# Designing a helical binder for a mixed greasy and charged surface

How does a small protein hold a surface that is greasy in one place and charged in the next? The target here is an O-acetyl-ADP-ribose deacetylase from the Asgard group, and the site is a patch of helices and loops. An exposed tryptophan, a tyrosine and a leucine offer grease, while lysines, an arginine and glutamates crowd around them. A binder must bury the first group without leaving the second badly matched.

The binder is a 67-residue helical miniprotein. Each step below tries one or more edits on the incumbent, the best design so far. Every structure and every verdict on binding is computed, not measured, so whether any of these designs really binds is unknown.

Target sequence: MERKVGAVVVKTYMGDITELTVDAIANAANSDLWMGSGVAGAIKSKGGQQIEDEALSMGPIRPGEAVMTTAGVLPSKYVIHCAGMPPGGKATYWKVLSSVQAALNIASNHNLSSVAFPAIGAGVGGLAEEQSAKAIIEGIAHYSRKPSSVKEITVVGLNKSMCDCFCNAIKECEEQES

Starting binder sequence: SPNDLSPEQLFRLIRRILRDVKPGGRSPANRRKRRAAIAALQQLHAELDDPDAREFIASVIRALRAE

The predicted pose of the binder on its target:
Amino acid sequence: MERKVGAVVVKTYMGDITELTVDAIANAANSDLWMGSGVAGAIKSKGGQQIEDEALSMGPIRPGEAVMTTAGVLPSKYVIHCAGMPPGGKATYWKVLSSVQAALNIASNHNLSSVAFPAIGAGVGGLAEEQSAKAIIEGIAHYSRKPSSVKEITVVGLNKSMCDCFCNAIKECEEQES
Amino acid sequence: SPNDLSPEQLFRLIRRILRDVKPGGRSPANRRKRRAAIAALQQLHAELDDPDAREFIASVIRALRAE
């Protein structure tokens, strides 16, 4: 699926976010920024330990915040670590949404054009997939009320269920604009 | 009561409050709409119990005031 949401084009993608060639991929981070499992683990494993070392040097941060690191050997240029939850804790709708806002502000401040987001908060963070998708899409929609360097955003699901949640959230966002 | 709204419903209310405000717009009409939106958001902030929702609304107010 591909749709215009305010000033950006939002695409859905089913697959592995670590393989995408975009300016930045987002990490589903905790606020202490250590990279254990899930998306964070895949980013560390495939991109290298330096990603985690850089993130740790900038932390801790608060839930709802984000920081940017290099992407190691990943094909993307940067990783933006979106802290949707405290370490060992739960994600919330508002902290996921706020972290997406923070990530897009960072991307814009660095003149990035393309960003990809995973299902922040849906894994160990305990947020339902529907809630994660809605928070991410609504955060994008709020950010995109005005233009920036960011023109394309990809939302990435590992499976059809998560991608369907993103698709439903995008459709709901369009209906509210009519 | 705004405390009875789901996060999604509350976000939609916030978006509705902002609907007619052009980001960064400088016309006298847009400045008046922006001030009205800030006032509505301040009222909403005062009524809400959820600290996460309150923090988000505060950030929206700060962004509007910086325009």
């Amino acid at each position: 699926m591909e749709r215009k949401v305010g000033a950006v084009v939002v695409k859905t993608y089913m697959g592995d976010i670590t393989e995408l060639t975009v300016d930045a991929i987002a990490n589903a981070a905790n606020s202490d920024l250590w990279m254990g499992s899930g998306v964070a683990g895949a980013i560390k494993s495939k991109g290298g330990q330096q990603i985690e070392d850089e993130a740790l040097s900038m932390g801790p941060i608060r839930p709802g915040e984000a920081v940017m690191t290099t992407a190691g050997v990943l094909p993307s240029k940067y990783v933006i670590h979106c802290a949707g939850m405290p370490p060992g804790g739960k994600a919330t709708y508002w902290k996921v949404l706020s972290s997406v806002q923070a990530a897009l502000n960072i991307a814009s401040n660095h003149n990035l054009s393309s960003v990809a987001f995973p299902a922040i908060g849906a894994g160990v963070g305990g947020l339902a997939e529907e809630q994660s998708a809605k928070a991410i899409i609504e955060g994008i929609a709020h950010y995109s009320r005005k233009p920036s360097s960011v023109k394309e955003i990809t939302v990435v699901g590992l499976n059809k269920s998560m991608c369907d949640c993103f698709c439903n959230a995008i459709k709901e966002c369009e209906e509210q604009e009519s | 009561s705004p405390n009875d709204l789901s996060p999604e419903q509350l976000f939609r209310l916030i978006r509705r409050i902002l609907r007619d405000v052009k980001p960064g717009g400088r016309s006298p009409a847009n400045r008046r709409k922006r001030r009205a939106a800030i006032a509505a958001l301040q009222q909403l902030h005062a009524e809400l119990d959820d600290p996460d929702a309150r923090e988000f609304i505060a950030s929206v107010i700060r962004a509007l005031r910086a325009e």

Two binder helices do most of the work in the starting model. On helix 1, Pro7, Leu10 and Phe11 cover the target's Trp94, and Phe11 also reaches Leu97, Glu138 and His142. On helix 3, Ala53 and Phe56 press on Trp94 from another part of the binder, while Asp52 and Glu55 pair with the target's Lys95. Near the end of helix 1, Leu18 meets the target's Arg145. This design is the first incumbent.

## E8M

Position 8 lies near the start of binder helix 1. Is the interaction with the target likely to be reinforced by E8M? No, it is likely left about as it is, and the incumbent stays.

Glu8 rests against the target's Lys134. Met8 keeps that contact and adds Tyr93. The edit gives up a negative charge near a lysine but gains a flexible, greasy chain beside an aromatic ring, and these effects may roughly cancel.

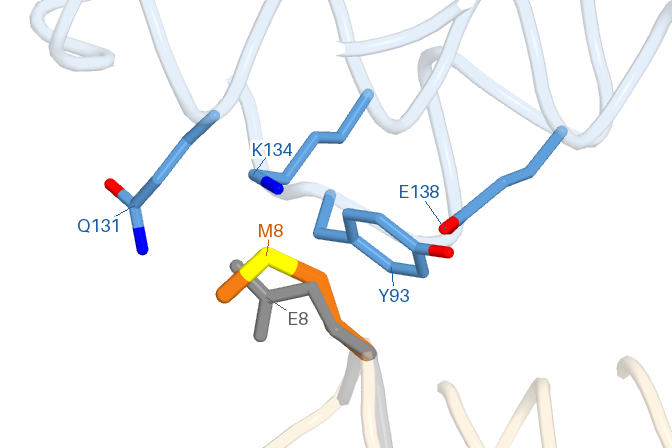
Close-up of E8M, with the old side chain in gray, the new one in orange and the target's Tyr93, Gln131, Lys134 and Glu138 in blue. The close-ups each come from a single predicted structure, whose polar contacts are dashed; the text counts only contacts that most of the models share.

## I14Q with E55L

One edit is on helix 1, the other on helix 3. How should the effect of I14Q and E55L on binding be classed: increased, decreased or unchanged? Decreased, by a large margin in the prediction, so neither edit is kept.

Ile14 only grazes the target's Trp94, and Gln14 only grazes His142. At position 55 the change is greater: Glu55 has a salt bridge with the target's Lys95, and Leu55 has no lasting contact. Phe11 also loses Trp94, and Asp52 loses its hydrogen bond to Thr92. A new salt bridge from the binder's Glu67 to Arg145 doesn't make up the difference. Losing the charge pair at Lys95 probably hurts, but the two edits arrive together and can't be separated.

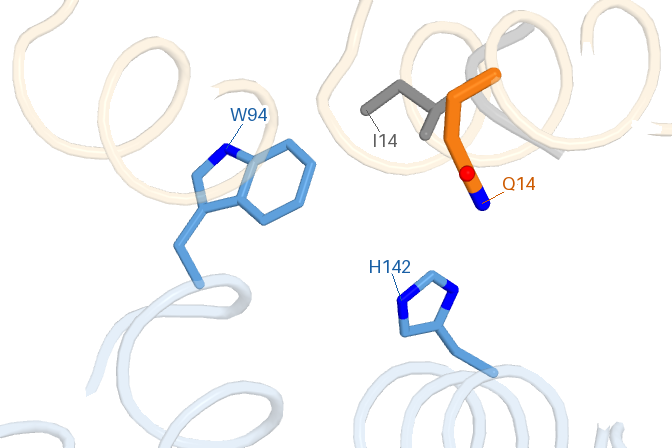
Close-up of I14Q, with the target's Trp94 and His142.

## F11Y

Phe11 sits in the middle of the helix 1 contact surface. Compared with the incumbent, does the F11Y version improve binding to the target? No, predicted binding declines, and Phe11 remains.

The contacts alone would suggest otherwise. Tyr11 still packs against the target's Trp94, Leu97, Glu138 and His142, and its side chain adds hydrogen bonds to His142 and to the backbone of Glu138. Nothing in this list explains the decline. The lesson is one of caution: extra hydrogen bonds in a model don't guarantee a better prediction.

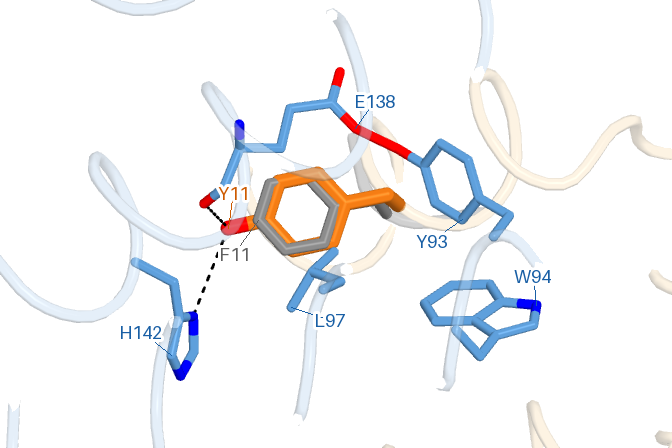
Close-up of F11Y, with the target's Tyr93, Trp94, Leu97, Glu138 and His142.

## F11L

What if the same position stays greasy but loses its ring? Is the interaction likely to be reinforced by F11L? No, it is likely undermined, and the incumbent holds.

Leu11 touches the target's Tyr93, Trp94, Leu97 and Glu138, but no longer His142. Nearby, the binder's Arg15 trades a salt bridge with Glu177 for one with Glu138, and Asp52 no longer packs against Lys95. A plausible reason for the decline is size, since leucine is smaller than phenylalanine and fills less of the space between these residues.

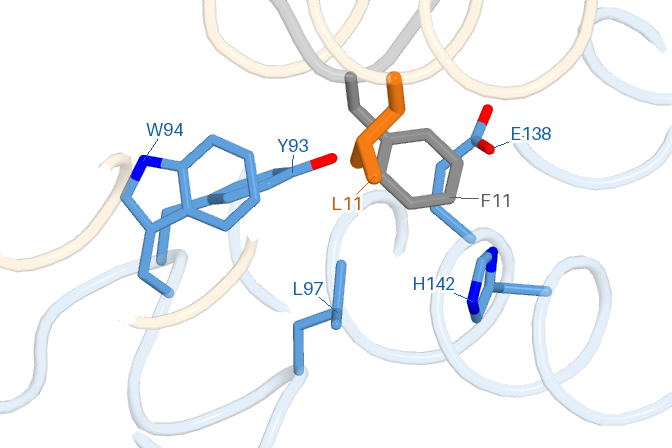
Close-up of F11L, with the target's Tyr93, Trp94, Leu97, Glu138 and His142.

## P7W with E8R

These neighbors open the contact surface of helix 1. Is the effect of P7W and E8R on binding an increase, a decrease or no change? A decrease, and a large one by prediction, so both edits are dropped.

In the incumbent, Pro7 lies against the target's Tyr93 and Trp94, while Glu8 lies against Lys134. With both replaced, the model finds no dependable placement, so there are no new contacts to read. Arg8 would bring positive charge toward Lys134, which may contribute, but the pair doesn't show which edit does the harm.

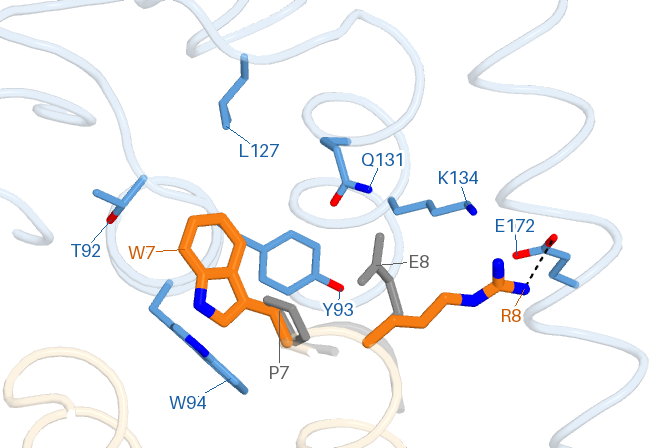
Close-up of E8R and P7W, with the target's Thr92, Tyr93, Trp94, Leu127, Gln131, Lys134 and Glu172.

## F11R with A53R

Here two arginines enter, one on helix 1 and one on helix 3. Does the version with F11R and A53R improve on the incumbent's binding? No, predicted binding falls far below it, and neither edit is carried forward.

Phe11 and Ala53 both press on the target's Trp94. Once they become arginines, the model no longer settles on a trustworthy complex. Two long, charged chains are probably a poor match for a greasy contact around a tryptophan, though their separate shares stay unknown.

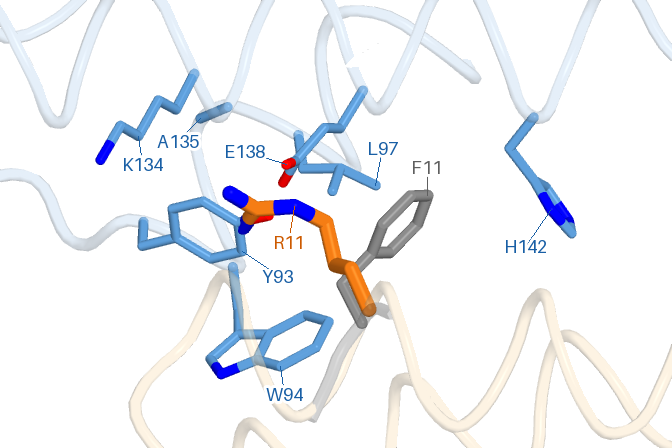
Close-up of F11R, with the variant laid onto the earlier design's pose and the target's Tyr93, Trp94, Leu97, Lys134, Ala135, Glu138 and His142.

## F56I

Phe56 is the main aromatic contact from helix 3. Is the interaction likely to be reinforced by F56I? No, it is likely undermined, and severely, so Phe56 stays.

Phe56 packs against the target's Trp94, Leu97 and His142. Isoleucine is also greasy, yet with it the model loses any reliable arrangement of the two proteins. This edit stands alone, so the fall belongs to it. The likely reason is the loss of a broad aromatic ring.

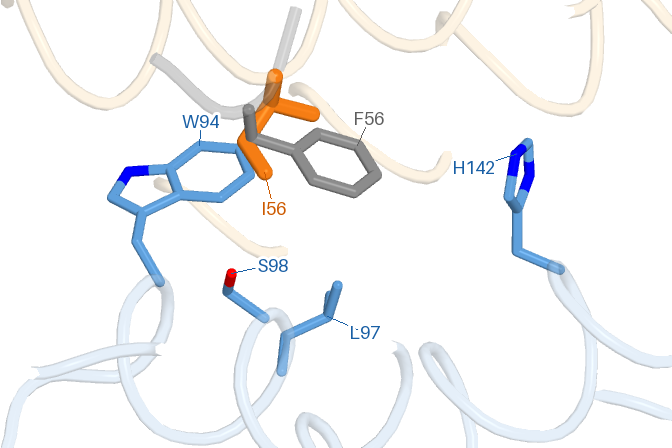
Close-up of F56I, with the target's Trp94, Leu97, Ser98 and His142.

## E8D

Back on helix 1, the acid at position 8 becomes one carbon shorter. Does E8D leave binding increased, decreased or unchanged? Roughly unchanged, the prediction says, so the incumbent stays.

Asp8 makes a salt bridge with the target's Lys134, a hydrogen bond to Gln131 and a contact with Tyr93. It also sits close to Glu172, which carries the same negative charge. Elsewhere Arg15 gains a salt bridge with Glu138, and Leu18 loses its packing on Arg145. The repulsion from Glu172 may offset part of what the new pairings give.

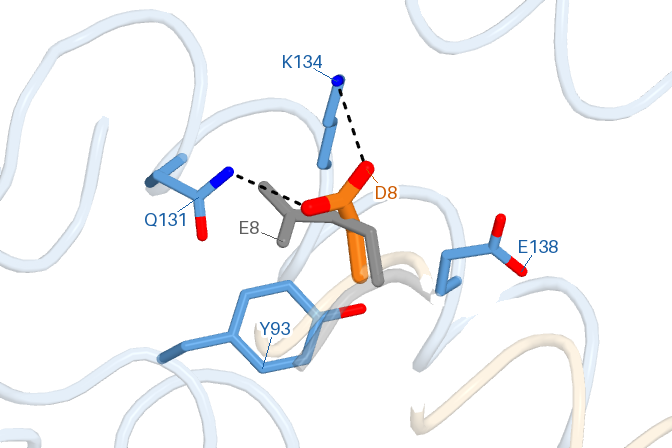
Close-up of E8D, with the target's Tyr93, Gln131, Lys134 and Glu138.

## R15M with F56Y

One edit removes a charge from helix 1, and the other adds a hydroxyl group on helix 3. Is binding improved over the incumbent with R15M and F56Y? Yes, predicted binding improves, and this version becomes the new incumbent.

Arg15 gives up a salt bridge with the target's Glu177 and a hydrogen bond to the backbone of Ala141. In its place, Met15 packs on His142. Tyr56 keeps the packing on Trp94 and Leu97 and forms a hydrogen bond to His142. A ring that stays greasy while also satisfying a polar neighbor is a sensible fit here, but the credit belongs to the pair.

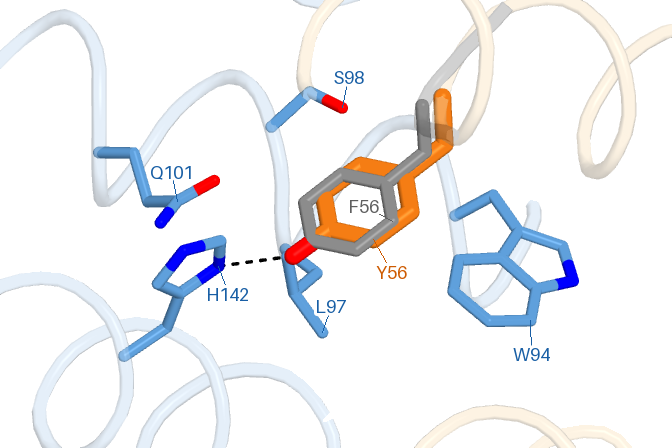
Close-up of F56Y, with the target's Trp94, Leu97, Ser98, Gln101 and His142.

## E8L

In the new incumbent, Glu8 also hydrogen-bonds to the target's Gln131. Is the interaction likely to be reinforced by E8L? No, it is likely undermined, by a wide margin, and Glu8 is retained.

Leu8 packs on Lys134 and Glu138 but can't replace the hydrogen bond to Gln131. Other contacts shift too: Leu18 and Pro23 lose their packing on Arg145, and Tyr56 exchanges its hydrogen bond to His142 for one to Gln101. Greasiness alone can't be the explanation, since E8M comes out level in the earlier incumbent. The lost hydrogen bond, which the starting model lacks, may be part of it.

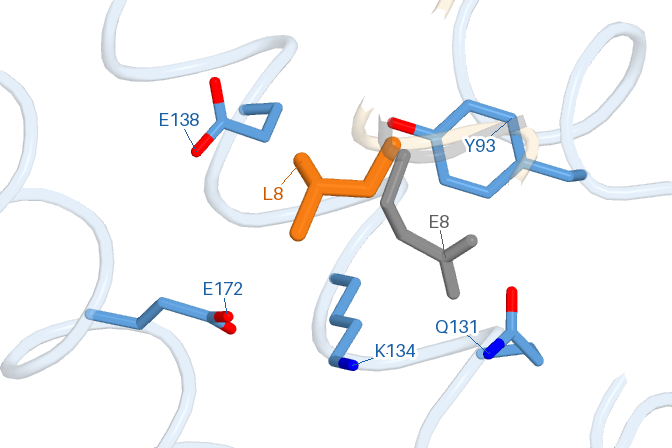
Close-up of E8L, with the target's Tyr93, Gln131, Lys134, Glu138 and Glu172.

## L18D

Leu18 sits near the end of helix 1, beside the target's Arg145. How would L18D change binding: up, down or not at all? Down, according to the prediction, so the edit is not kept.

Asp18 does find the expected salt bridge with Arg145, plus a hydrogen bond to His142. However, Leu18's packing and backbone hydrogen bond to Arg145 disappear, as does the backbone hydrogen bond from Val21. Met15 takes over some contact with Arg145. One charge pair probably doesn't repay the disruption around it.

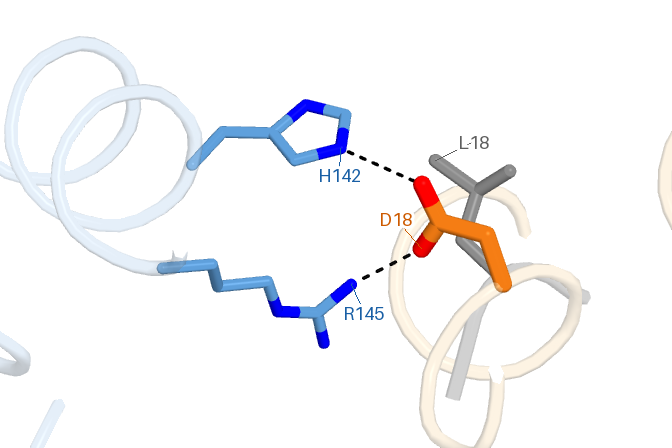
Close-up of L18D, with the target's His142 and Arg145.

## E8R with A53G

Arginine returns at position 8, this time with glycine at position 53. Does this version bind the target better than the incumbent? No, binding is predicted to decline, and both edits are left behind.

Arg8 forms salt bridges with the target's Glu138 and Glu172, but it also lies close to the like-charged Lys134. On helix 3, Gly53 has almost none of alanine's contact with Trp94. Both the repulsion and the lost packing could contribute, and the step can't divide the blame.

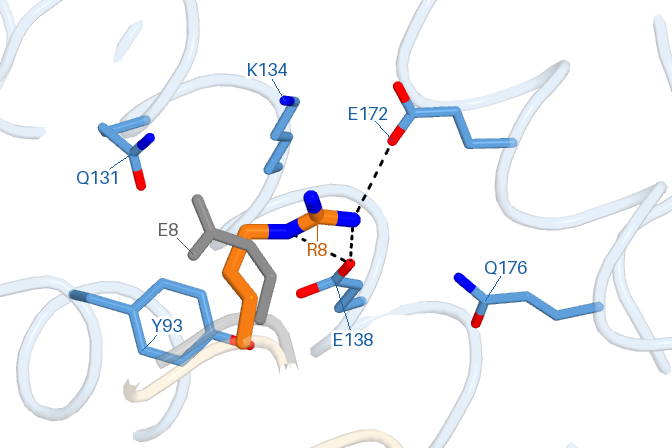
Close-up of E8R, with the target's Tyr93, Gln131, Lys134, Glu138, Glu172 and Gln176.

## E8S

Serine is short, polar and uncharged. Is the interaction likely to be reinforced by E8S? Yes, it is likely reinforced, and the edit enters the incumbent.

Glu8's contacts with the target's Gln131 and Lys134 vanish, and Ser8 makes a hydrogen bond to Glu138 instead. Phe11 also loses its packing on Trp94, so the gain isn't a matter of more contact. One likely reason is that serine can sit beside Glu138 without adding another negative charge.

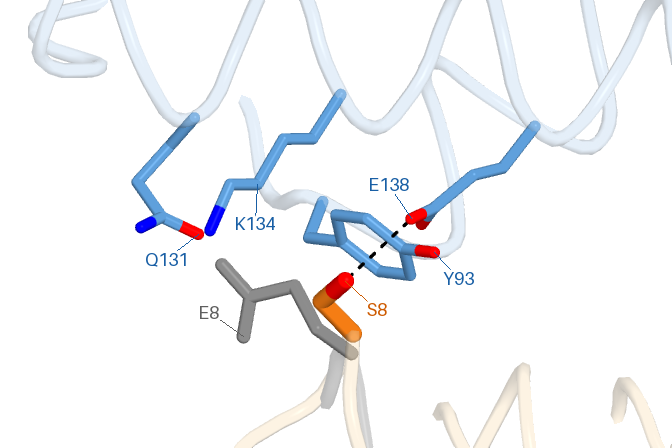
Close-up of E8S, with the target's Tyr93, Gln131, Lys134 and Glu138.

## R12F

Arg12 faces the outer edge of the site from helix 1. Does R12F increase binding, decrease it or leave it unchanged? It increases in the prediction, and Phe12 joins the incumbent.

Arg12 packs only on the target's Gln176. Phe12 covers Gln176 along with Glu138, Glu172 and Cys173. The edit acts alone, so the gain is its own. A flat, greasy ring probably buries this edge better than a charged chain that has no salt bridge here.

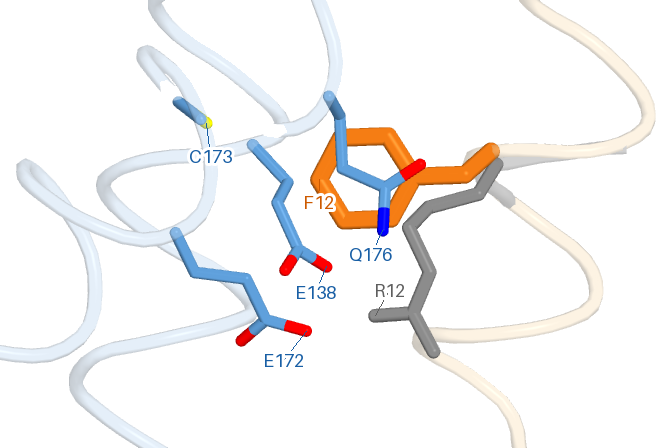
Close-up of R12F, with the target's Glu138, Glu172, Cys173 and Gln176.

## Y56D

Tyr56 now packs on the target's Trp94, Leu97 and His142, with a hydrogen bond to His142. Does the Y56D version improve on the incumbent? No, predicted binding drops sharply, and Tyr56 stays.

With aspartate, the model offers no pose worth trusting. A small, charged side chain can't supply the aromatic packing that tyrosine gives against Trp94 and Leu97, which likely accounts for the loss.

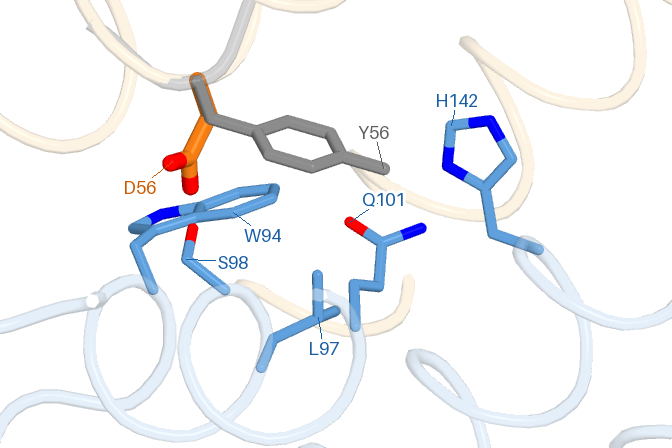
Close-up of Y56D, with the variant laid onto the earlier design's pose and the target's Trp94, Leu97, Ser98, Gln101 and His142.

## S8N with I14L

Both edits are on helix 1, and both are mild. Is the interaction likely to be reinforced by S8N and I14L? No, it is likely left about as it is, so the incumbent keeps Ser8 and Ile14.

Asn8 hydrogen-bonds to the target's Glu138 and Glu172 and packs on Lys134. Leu14 merely grazes His142, much as Ile14 grazes Trp94. Tyr56 also gains contact with Gln101. These additions bring no predicted advantage, and the contacts don't say why.

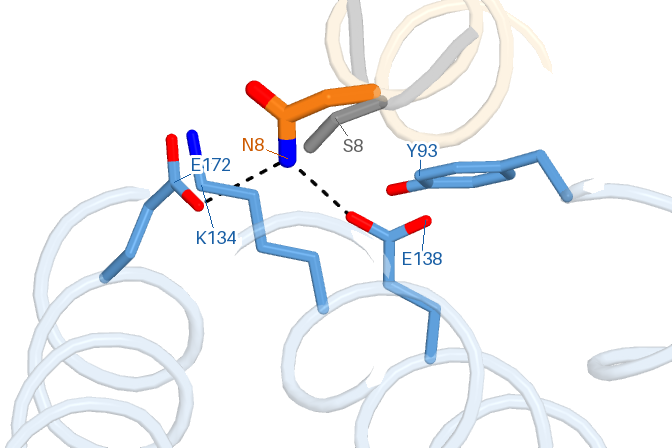
Close-up of S8N, with the target's Tyr93, Lys134, Glu138 and Glu172.

## The overall best design

The best design is the incumbent with E8S, R12F, R15M and F56Y. It is predicted to bind far better than the start, through a confidently modelled interface.

Final binder sequence: SPNDLSPSQLFFLIMRILRDVKPGGRSPANRRKRRAAIAALQQLHAELDDPDAREYIASVIRALRAE

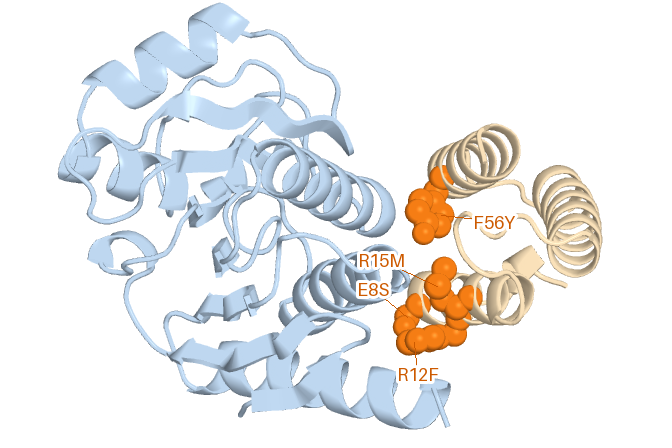
The whole final complex, with the target in pale blue, the binder in pale orange and the side chains that differ from the start as orange spheres.

## What this target wants from a binder

The predictions favor an aromatic core around the target's Trp94, Leu97 and His142. At position 56 that means a ring: isoleucine and aspartate both fail badly, while tyrosine succeeds in company with R15M. At position 11, phenylalanine is preferred. Leucine and even tyrosine do worse, and arginine fares far worse alongside A53R.

Along the edge formed by Glu138, Glu172, Cys173 and Gln176, the predictions favor phenylalanine at position 12. Position 8 suits a small, neutral, polar residue such as serine. Leucine does badly there, and arginine loses both times, though always with a second edit.

At position 18, leucine beats aspartate, so a salt bridge to Arg145 is not worth chasing there. Methionine at 15 is promising but untested apart from F56Y. Keeping Ala53 and the Glu55 pairing with Lys95 looks prudent, although the evidence comes only from paired edits. Leu10 and Val60 also make contact, but no step tests them.

Above all, avoid placing charge against the greasy core, and don't judge an edit by its hydrogen bonds alone.